# Lecture notes: redesigning a minibinder against an ArsR family regulator

The target is an ArsR family transcriptional regulator from an unclassified member of Candidatus Bathyarchaeota. Proteins of this family typically bind DNA and switch genes on or off. The binder is a 72-residue helical minibinder.

Target sequence: MKITIDDEILAIYEDLPEVFKLGDVRERIKKKIPLPTLHVNLERMIKVGLISRIEIPNKKTRRYHRNFKNLKEWFEVCVVKPLKEKRKEETIKV

Starting binder sequence: MKTFLELFKEFLELLEKGAPEEDLKKVAKQIKDAEPTDEEREKAIEEIFKTTSKKMLIKFQQYFQDVLAKLA

Predicted starting complex, target first:
């Protein structure tokens, strides 16, 4: 199944707070994206590893963690680096 | 022997053309087996990121992982 993510959302990825909400994304994109479409794009970003879902004890507001500084780091960590080794959530010091 | 960067570019070109999965699989195996130095890896990432759209990078990640899983 082919995953596509909206170019405008990808463009503002590095400007997102490290912990962010749906509204943070909506504030930064220039065009108006319907809420269901925005949810779909965030789910796709989770699938490719760009963000993670955070569970809040109060359970009122869904929050997300921006996993990388930018898409370049994501590409390096999620695409290039796994070719050498498969380690989950480990800090590699070299 | 093709460099790590050349192999990445080849995979992206095949993706853009809609090449058959078997062509992608061949190149993916070469990428997996390349074992680039840190310098080669950094240069390849920099060049690819300069010349490839963000959408295509997402597509690359998806197809590459799918094809690698099939190599096993």
């Amino acid at each position: 199944m082919k995953i596509t993510i909206d170019d405008e959302i990808l463009a503002i990825y590095e400007d997102l707070p490290e912990v962010f909400k749906l509204g943070d994304v909506r504030e930064r994109i220039k065009k108006k994206i319907p809420l269901p479409t925005l949810h779909v794009n965030l789910e796709r970003m989770i699938k490719v590893g760009l963000i993670s879902r955070i569970e809040i004890p109060n359970k009122k507001t869904r929050r997300y963690h921006r996993n990388f500084k930018n898409l370049k780091e994501w590409f390096e960590v999620c695409v290039v680096k796994p070719l050498k080794e498969k380690r989950k959530e480990e800090t590699i010091k070299v | 022997m093709k460099t790590f960067l050349e192999l990445f570019k080849e995979f992206l070109e095949l993706l853009e053309k809609g090449a058959p999965e078997e062509d992608l699989k061949k190149v993916a195996k070469q990428i997996k087996d390349a074992e680039p130095t840190d310098e080669e890896r950094e240069k390849a990432i920099e060049e690819i990121f300069k010349t490839t759209s963000k959408k295509m990078l997402i597509k690359f990640q998806q197809y590459f992982q799918d094809v690698l899983a099939k190599l096993a």

The target site combines a loop at the start of the chain (Met1 to Ile5), nearby Asp7 and Leu10, and a long stretch from Leu71 to Lys86. It offers nonpolar surface at Leu71, Trp74, Phe75, Val79, Val80 and Leu83, bordered by charged residues: Lys72, Lys81, Lys84 and Lys86 are basic, while Asp7, Glu76 and Glu85 are acidic. In the starting design, binder helices 1, 3 and 4 covered this surface. Binder Phe4 and Phe8 lay against Leu83, Phe75 and Val80, and helix 4 ran past Trp74 toward the first loop.

Structures and outcomes alike are computed, taken from a model's scoring of the interface, and nothing here was measured. Each variant is compared with the parent, the best design so far; the starting design was the first parent.

Variant 1. The edit was arginine 41 to lysine, in binder helix 3. Arg41 had lain against target Val80 and Lys84, with its positive charge close to that of Lys84. The modelled interaction got far stronger, and the variant became the parent. Lys41 now contacted Val80 and Leu83, and its side chain hydrogen-bonded to the backbone of Lys81 and Leu83. Relief from the like charge of Lys84 is a likely reason.

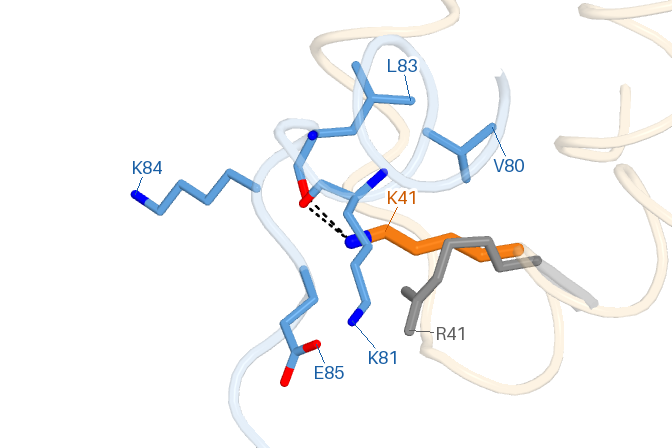
Arginine 41 to lysine, with the old side chain in gray, the new one in orange and target residues Val80, Lys81, Leu83, Lys84 and Glu85 in blue. Each close-up shows one of several predicted models, with close polar atoms joined by dashes; the text counts only contacts that most of the models share.

Variant 2. Three edits came together: aspartate 38 to isoleucine in helix 3, and leucine 57 to glutamate and aspartate 66 to tyrosine in helix 4. Asp38 had sat near the like charge of target Glu85, Leu57 against Phe75, and Asp66 in a salt bridge with Lys2. The predicted effect was strongly negative, and the parent stayed. The model no longer placed the binder reliably, so there were no new contacts to read. A charged glutamate facing Phe75 is a plausible contributor, but the edits were not separated.

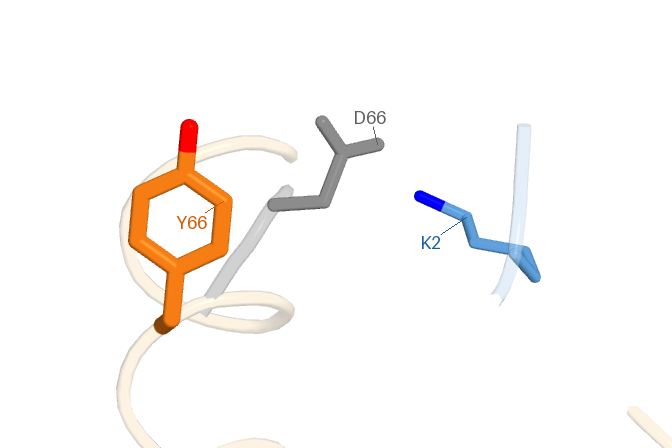
Aspartate 66 to tyrosine near target Lys2, with the variant laid onto the earlier design's pose.

Variant 3. The edits were lysine 41 to tyrosine in helix 3, and tyrosine 63 to glutamate and phenylalanine 64 to tyrosine in helix 4. Lys41 had its contacts with Val80 and Leu83 and its backbone hydrogen bonds; Tyr63 touched Lys2; Phe64 touched Val79 and Leu83. This combination was predicted to destabilize the complex severely, and the parent was kept. The binder shifted. Tyr41 met only Lys84, Glu63 made slight contact with Met1, and Tyr64 kept only Leu83. Phe4 and Phe8 also lost Leu83 and Val80, respectively, and this loss of nonpolar contact may explain part of the result.

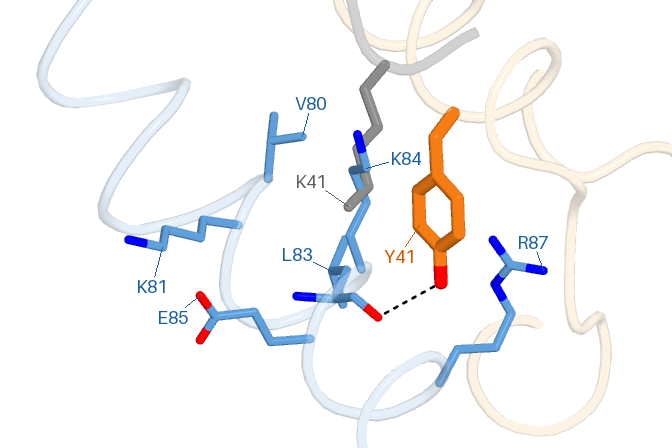
Lysine 41 to tyrosine near target Val80, Lys81, Leu83, Lys84, Glu85 and Arg87.

Variant 4. Here lysine 41 became glutamate and glutamate 46 became aspartate, both in helix 3, while lysine 55 became serine in helix 4. Lys41 had the contacts described above, Glu46 formed a salt bridge with target Lys72, and Lys55 lay against Asp7. The model saw essentially no change, and the parent was retained. Glu41 paired with Lys84 and Arg87, Asp46 kept the salt bridge to Lys72, and Ser55 hydrogen-bonded to Asp7 through both backbone and side chain. Probably these new polar contacts made up for those lost.

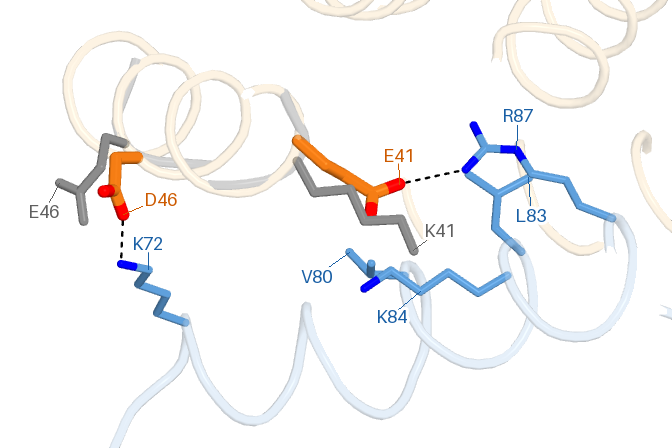
Lysine 41 to glutamate and glutamate 46 to aspartate near target Lys72, Val80, Leu83, Lys84 and Arg87, with the old binder laid onto the new pose.

Variant 5. The edits were lysine 32 to arginine in helix 2, phenylalanine 49 to methionine in helix 3, and lysine 55 to serine in helix 4. Lys32 had no steady target contact, Phe49 lay against Leu71, Lys72 and Phe75, and Lys55 touched Asp7. The modelled interaction got stronger, and this became the parent. Met49 held Leu71 and Lys72 but not Phe75, Ser55 again made its two kinds of hydrogen bond to Asp7, and Arg32 only grazed Leu83. Methionine is nonpolar like phenylalanine, so it still suited Leu71, but the gain cannot be assigned to one edit.

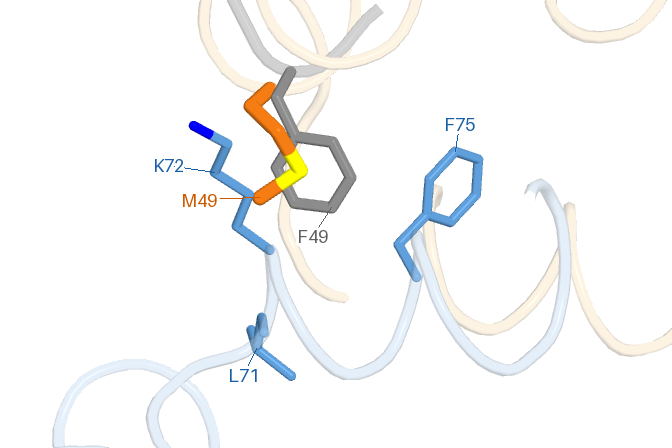
Phenylalanine 49 to methionine near target Leu71, Lys72 and Phe75.

Variant 6. Isoleucine 45 in helix 3 became threonine, and leucine 57 in helix 4 became isoleucine. Ile45 had contacted Lys72, Glu76 and Val80; Leu57 had contacted Phe75. The pair was predicted to stabilize the complex further, and it was carried forward. Thr45 kept Lys72 and Glu76 but gave up Val80, while Ile57 touched both Leu71 and Phe75. Threonine's polar group may suit the charged pair better than isoleucine did, though the two edits were not tested apart.

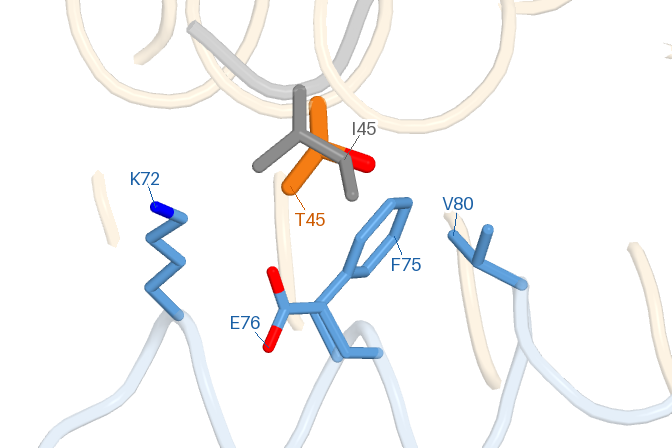
Isoleucine 45 to threonine near target Lys72, Phe75, Glu76 and Val80.

Variant 7. The edits were threonine 45 to aspartate in helix 3, and serine 55 to methionine and tyrosine 63 to leucine in helix 4. Thr45 sat against Lys72 and Glu76, Ser55 was hydrogen-bonded to Asp7, and Tyr63 lay on Lys2. The predicted effect was severely negative, leaving the parent in place. No dependable placement remained. Aspartate near Glu76 brings like charges together, and methionine cannot replace serine's side-chain hydrogen bond; either could have contributed.

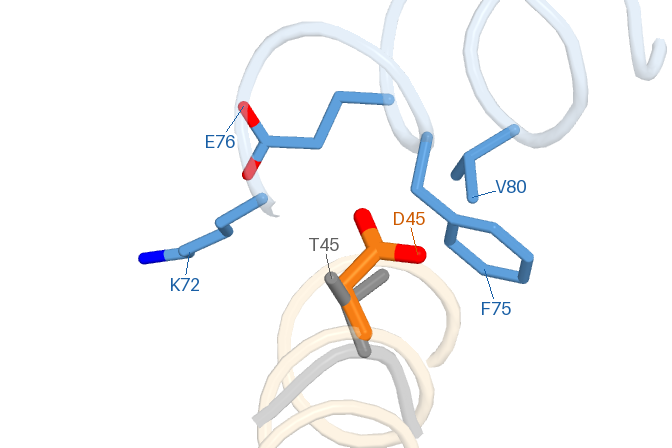
Threonine 45 to aspartate near target Lys72, Phe75, Glu76 and Val80, with the variant laid onto the earlier design's pose.

Variant 8. A single edit changed serine 53 to leucine, in the loop before helix 4. Ser53 had only slight contact with target Asp7. The modelled interaction became far weaker, and the parent stood. The binder lost its reliable placement, and such a minor contact does not explain so large a fall.

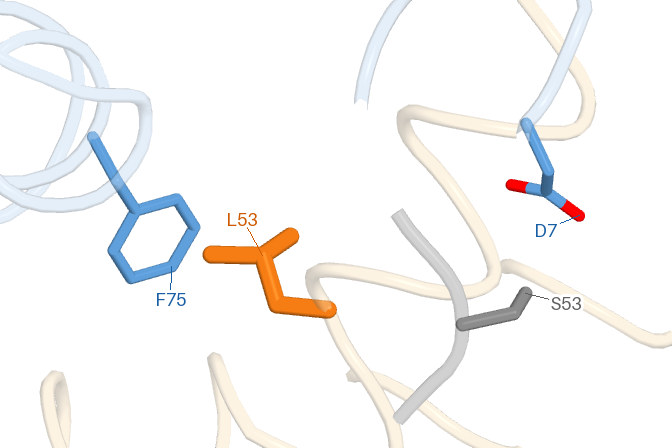
Serine 53 to leucine near target Asp7 and Phe75, with the variant laid onto the earlier design's pose.

Variant 9. Three edits came together: phenylalanine 4 to leucine in helix 1, glutamate 46 to asparagine in helix 3, and lysine 54 to proline at the start of helix 4. Phe4 touched Leu83, Glu46 held Lys72 by a salt bridge, and Lys54 lay along Leu10, Ala11 and Leu71. The modelled interaction grew stronger, and this variant became the parent. Leu4 kept Leu83, Asn46 hydrogen-bonded to Lys72, and Pro54 kept only Leu10. Each edit preserved a fitting contact, nonpolar or polar, but the source of the gain is unresolved.

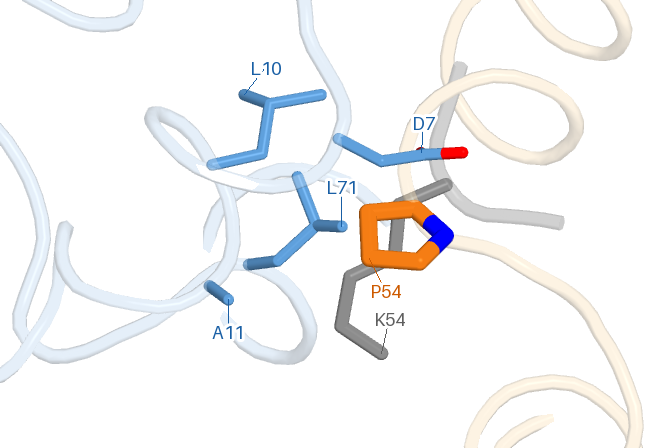
Lysine 54 to proline near target Asp7, Leu10, Ala11 and Leu71.

Variant 10. The only edit was glutamine 65 to asparagine, in helix 4. The Gln65 side chain had hydrogen-bonded to the backbone of target Cys78. The predicted effect was neutral, and the parent was kept. Asn65 made only marginal contact with Cys78. Its shorter side chain probably reached less well, yet the model put little value on the lost bond.

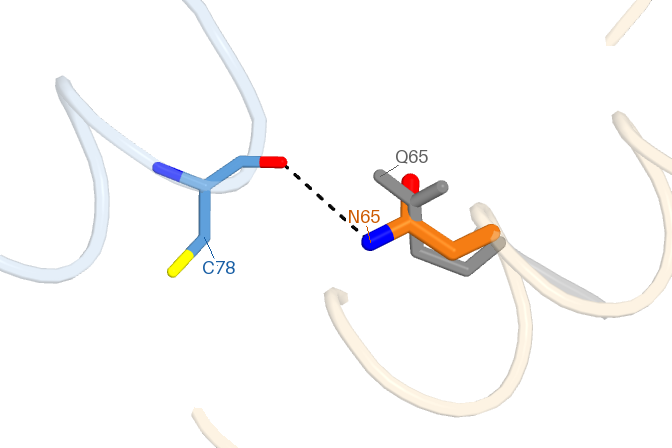
Glutamine 65 to asparagine near target Cys78.

Variant 11. Phenylalanine 8 became arginine, in helix 1. Phe8 had lain against target Phe75 and Val80. This edit alone was predicted to destabilize the complex drastically, so the parent remained. Arg8 still touched Phe75 but lost Val80, and Leu4 and Ile31 both came away from Leu83. A charged side chain is a poor substitute for an aromatic one on this nonpolar surface.

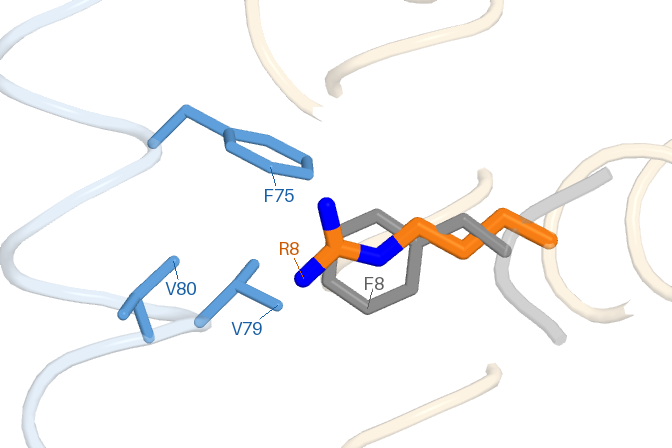
Phenylalanine 8 to arginine near target Phe75, Val79 and Val80.

Variant 12. The edits were glutamine 61 to asparagine and aspartate 66 to threonine in helix 4, and leucine 71 to aspartate in the binder's tail. Gln61 lay against Trp74 and Val79; the other two had no steady target contact. The modelled interaction got weaker, and the parent was not replaced. Asn61 kept both partners, and neighbouring Gln62 even gained contacts with Met1 and Lys2. The contacts therefore do not account for the loss.

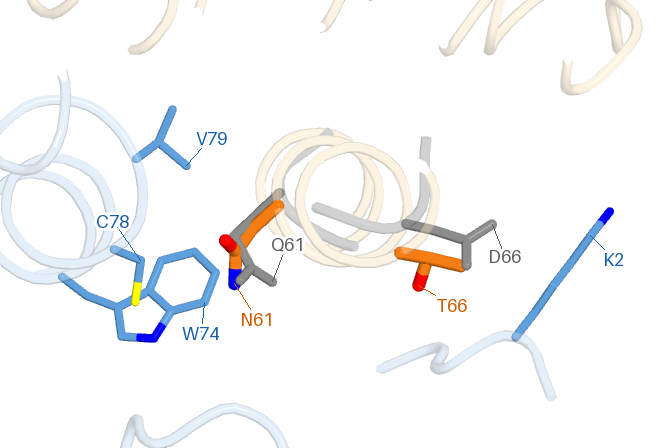
Glutamine 61 to asparagine and aspartate 66 to threonine near target Lys2, Trp74, Cys78 and Val79.

Variant 13. Aspartate 38 in helix 3 became glutamate, while in helix 4 lysine 59 became isoleucine and aspartate 66 became glutamate. Lys59 had brushed Ile3 and Thr4; the two aspartates had no steady partner. Prediction put this variant level with the parent, which was kept. Glu38 came close to the like charge of Glu85, Ile59 brushed only Ile3, and Glu66 stayed free. Such marginal positions probably carry little of the modelled binding.

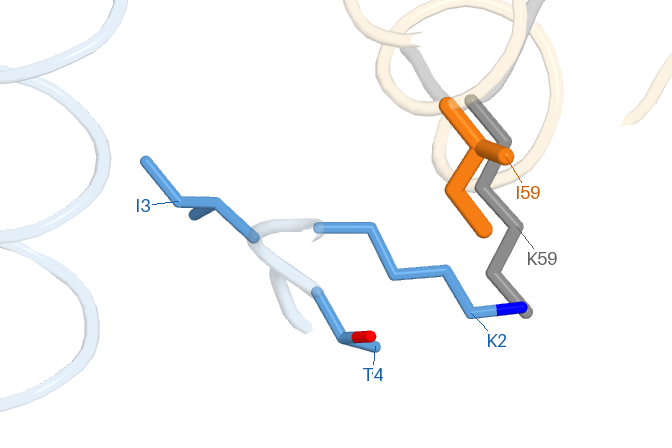
Lysine 59 to isoleucine near target Lys2, Ile3 and Thr4.

Variant 14. The edits were glutamate 35 to arginine, in the loop before helix 3, and proline 54 to tryptophan, in helix 4. Glu35 lay against Lys86, and Pro54 against Leu10. Together they were predicted to destabilize the complex, and the parent held. Arg35 moved to Lys84, a like charge, and Glu85, while Trp54 spread over Leu10, Ala11 and Leu71. Wider contact brought no predicted benefit, and the contacts do not show which edit did the harm.

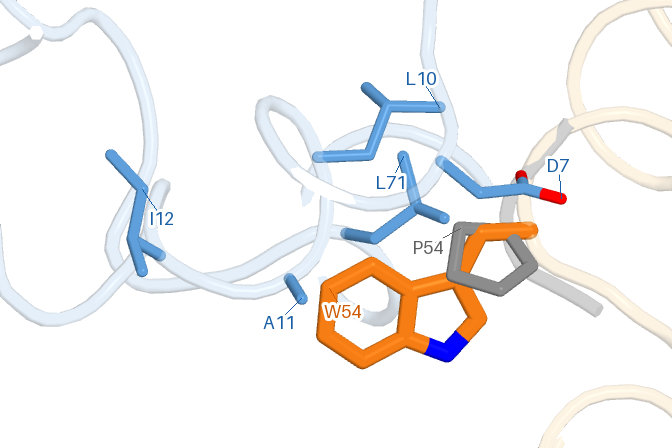
Proline 54 to tryptophan near target Asp7, Leu10, Ala11, Ile12 and Leu71.

Variant 15. Glutamine 65 to asparagine returned, now with alanine 72 to glutamine at the end of the chain. Gln65 had its hydrogen bond to the Cys78 backbone, and Ala72 touched nothing steadily. Again the model registered no meaningful difference, and the parent stayed. Asn65 barely met Cys78, Gln72 remained free, and Phe64 gained Leu83. The hydrogen bond at 65 again looked dispensable.

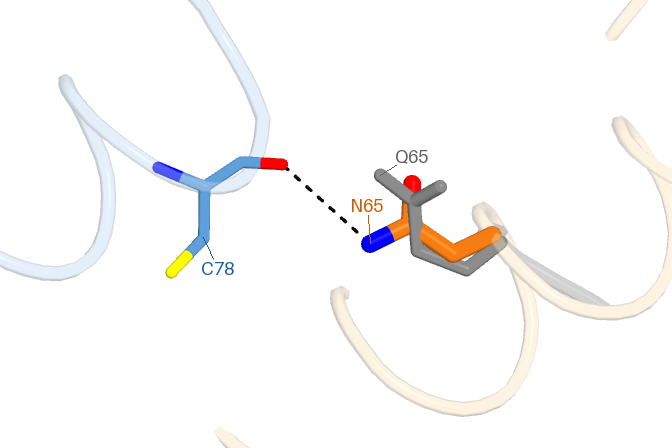
Glutamine 65 to asparagine near target Cys78.

Variant 16. The edits were glutamate 35 to lysine and serine 53 to leucine, both in loops, and serine 55 to glycine in helix 4. Glu35 lay against Lys86, Ser53 grazed Asp7, and Ser55 bonded to Asp7 through backbone and side chain. The predicted outcome was about even, and the parent was kept. Lys35 still met Lys86, Leu53 still grazed Asp7, Gly55 kept the backbone hydrogen bond, and Pro54 gained contact with Asp7. That surviving bond may have limited the cost. Leucine 53, so damaging alone in variant 8, was tolerated here, and the contacts do not say why.

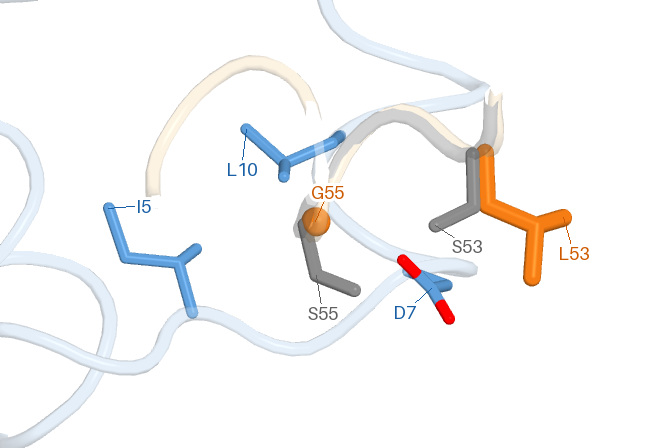
Serine 55 to glycine and serine 53 to leucine near target Ile5, Asp7 and Leu10.

Variant 17. Aspartate 38 became glycine in helix 3, and tyrosine 63 became aspartate in helix 4. Asp38 had no steady partner, while Tyr63 lay on Lys2. The modelled interaction was practically unchanged, so the parent remained. Gly38 made a backbone hydrogen bond to Glu85, and Lys41 formed a salt bridge with the same residue, but Asp63 lost Lys2 and Ile58 lost Ile5. These gains and losses may have balanced.

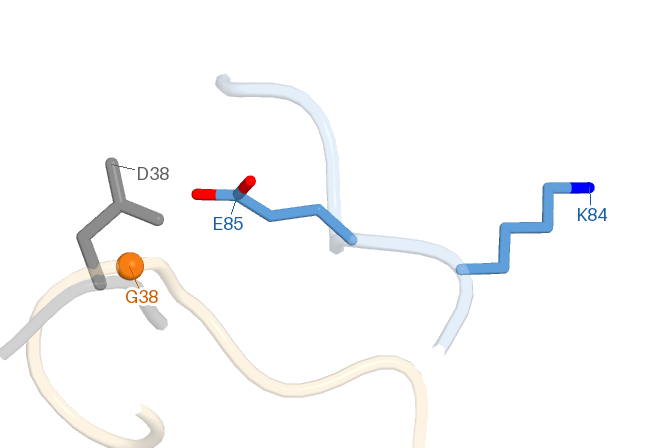
Aspartate 38 to glycine near target Lys84 and Glu85.

Variant 18. The edits were phenylalanine 8 to serine in helix 1, and isoleucine 58 to tryptophan and glutamine 61 to glutamate in helix 4. Phe8 covered Phe75 and Val80, Ile58 touched Ile5 and Trp74, and Gln61 touched Trp74 and Val79. The predicted effect was strongly negative, and the parent survived. No trustworthy placement was left. Losing the aromatic at 8 fits the result of variant 11, though the other two edits may also have contributed.

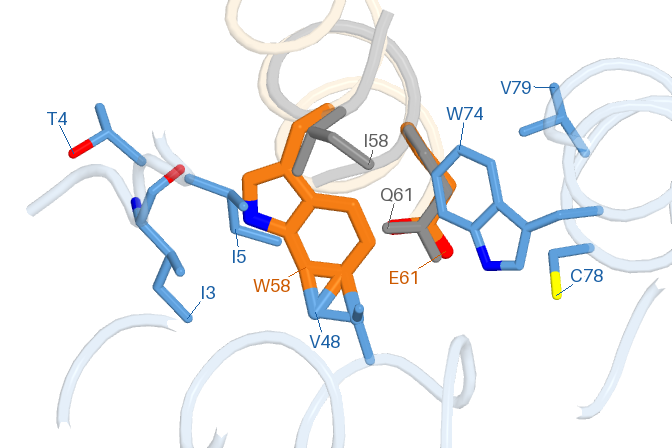
Isoleucine 58 to tryptophan and glutamine 61 to glutamate near target Ile3, Thr4, Ile5, Val48, Trp74, Cys78 and Val79.

The best design overall was variant 9, predicted to be far stronger than the starting design.

Final binder sequence: MKTLLELFKEFLELLEKGAPEEDLKKVAKQIRDAEPTDEEKEKATNEIMKTTSPSMIIKFQQYFQDVLAKLA

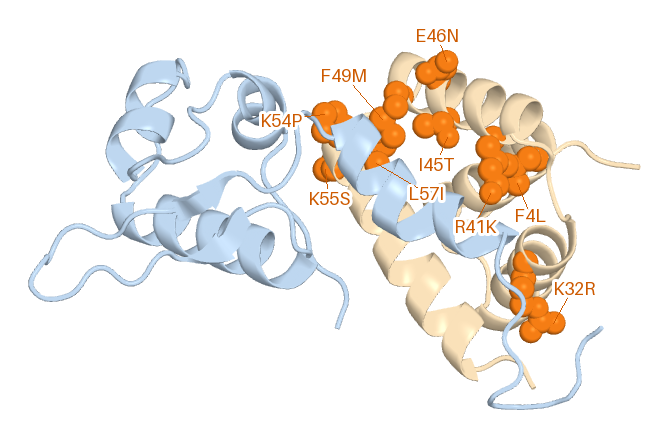
The whole final complex, with the target in pale blue, the binder in pale orange and the side chains that differ from the start as orange spheres.

What does this target want from a binder? The predictions favor a nonpolar core facing Phe75, Val80 and Leu83. Phenylalanine at binder position 8 is the clearest requirement: arginine there was harmful on its own, and serine appeared in a failed combination. Leucine at 4, methionine at 49 and isoleucine at 57 served in the best design, although each arrived with other edits.

Around that core, the predictions favor polar side chains matched to their neighbours. Lysine at 41 clearly outscored arginine, while glutamate was tolerated in combination. Near Lys72, glutamate, aspartate and asparagine at 46 all kept a polar contact, and threonine at 45 suited the Lys72 and Glu76 pair. Serine at 55 bonded well to Asp7, and small proline at 54 looked preferable to bulky tryptophan, with the doubt that comes from combined edits.

Positions 38, 59 and 65 appeared forgiving in the changes tried. The predictions advise against charge on the nonpolar core, and against assuming that more contact means better binding. They also urge caution at 53, where leucine failed alone but passed in company.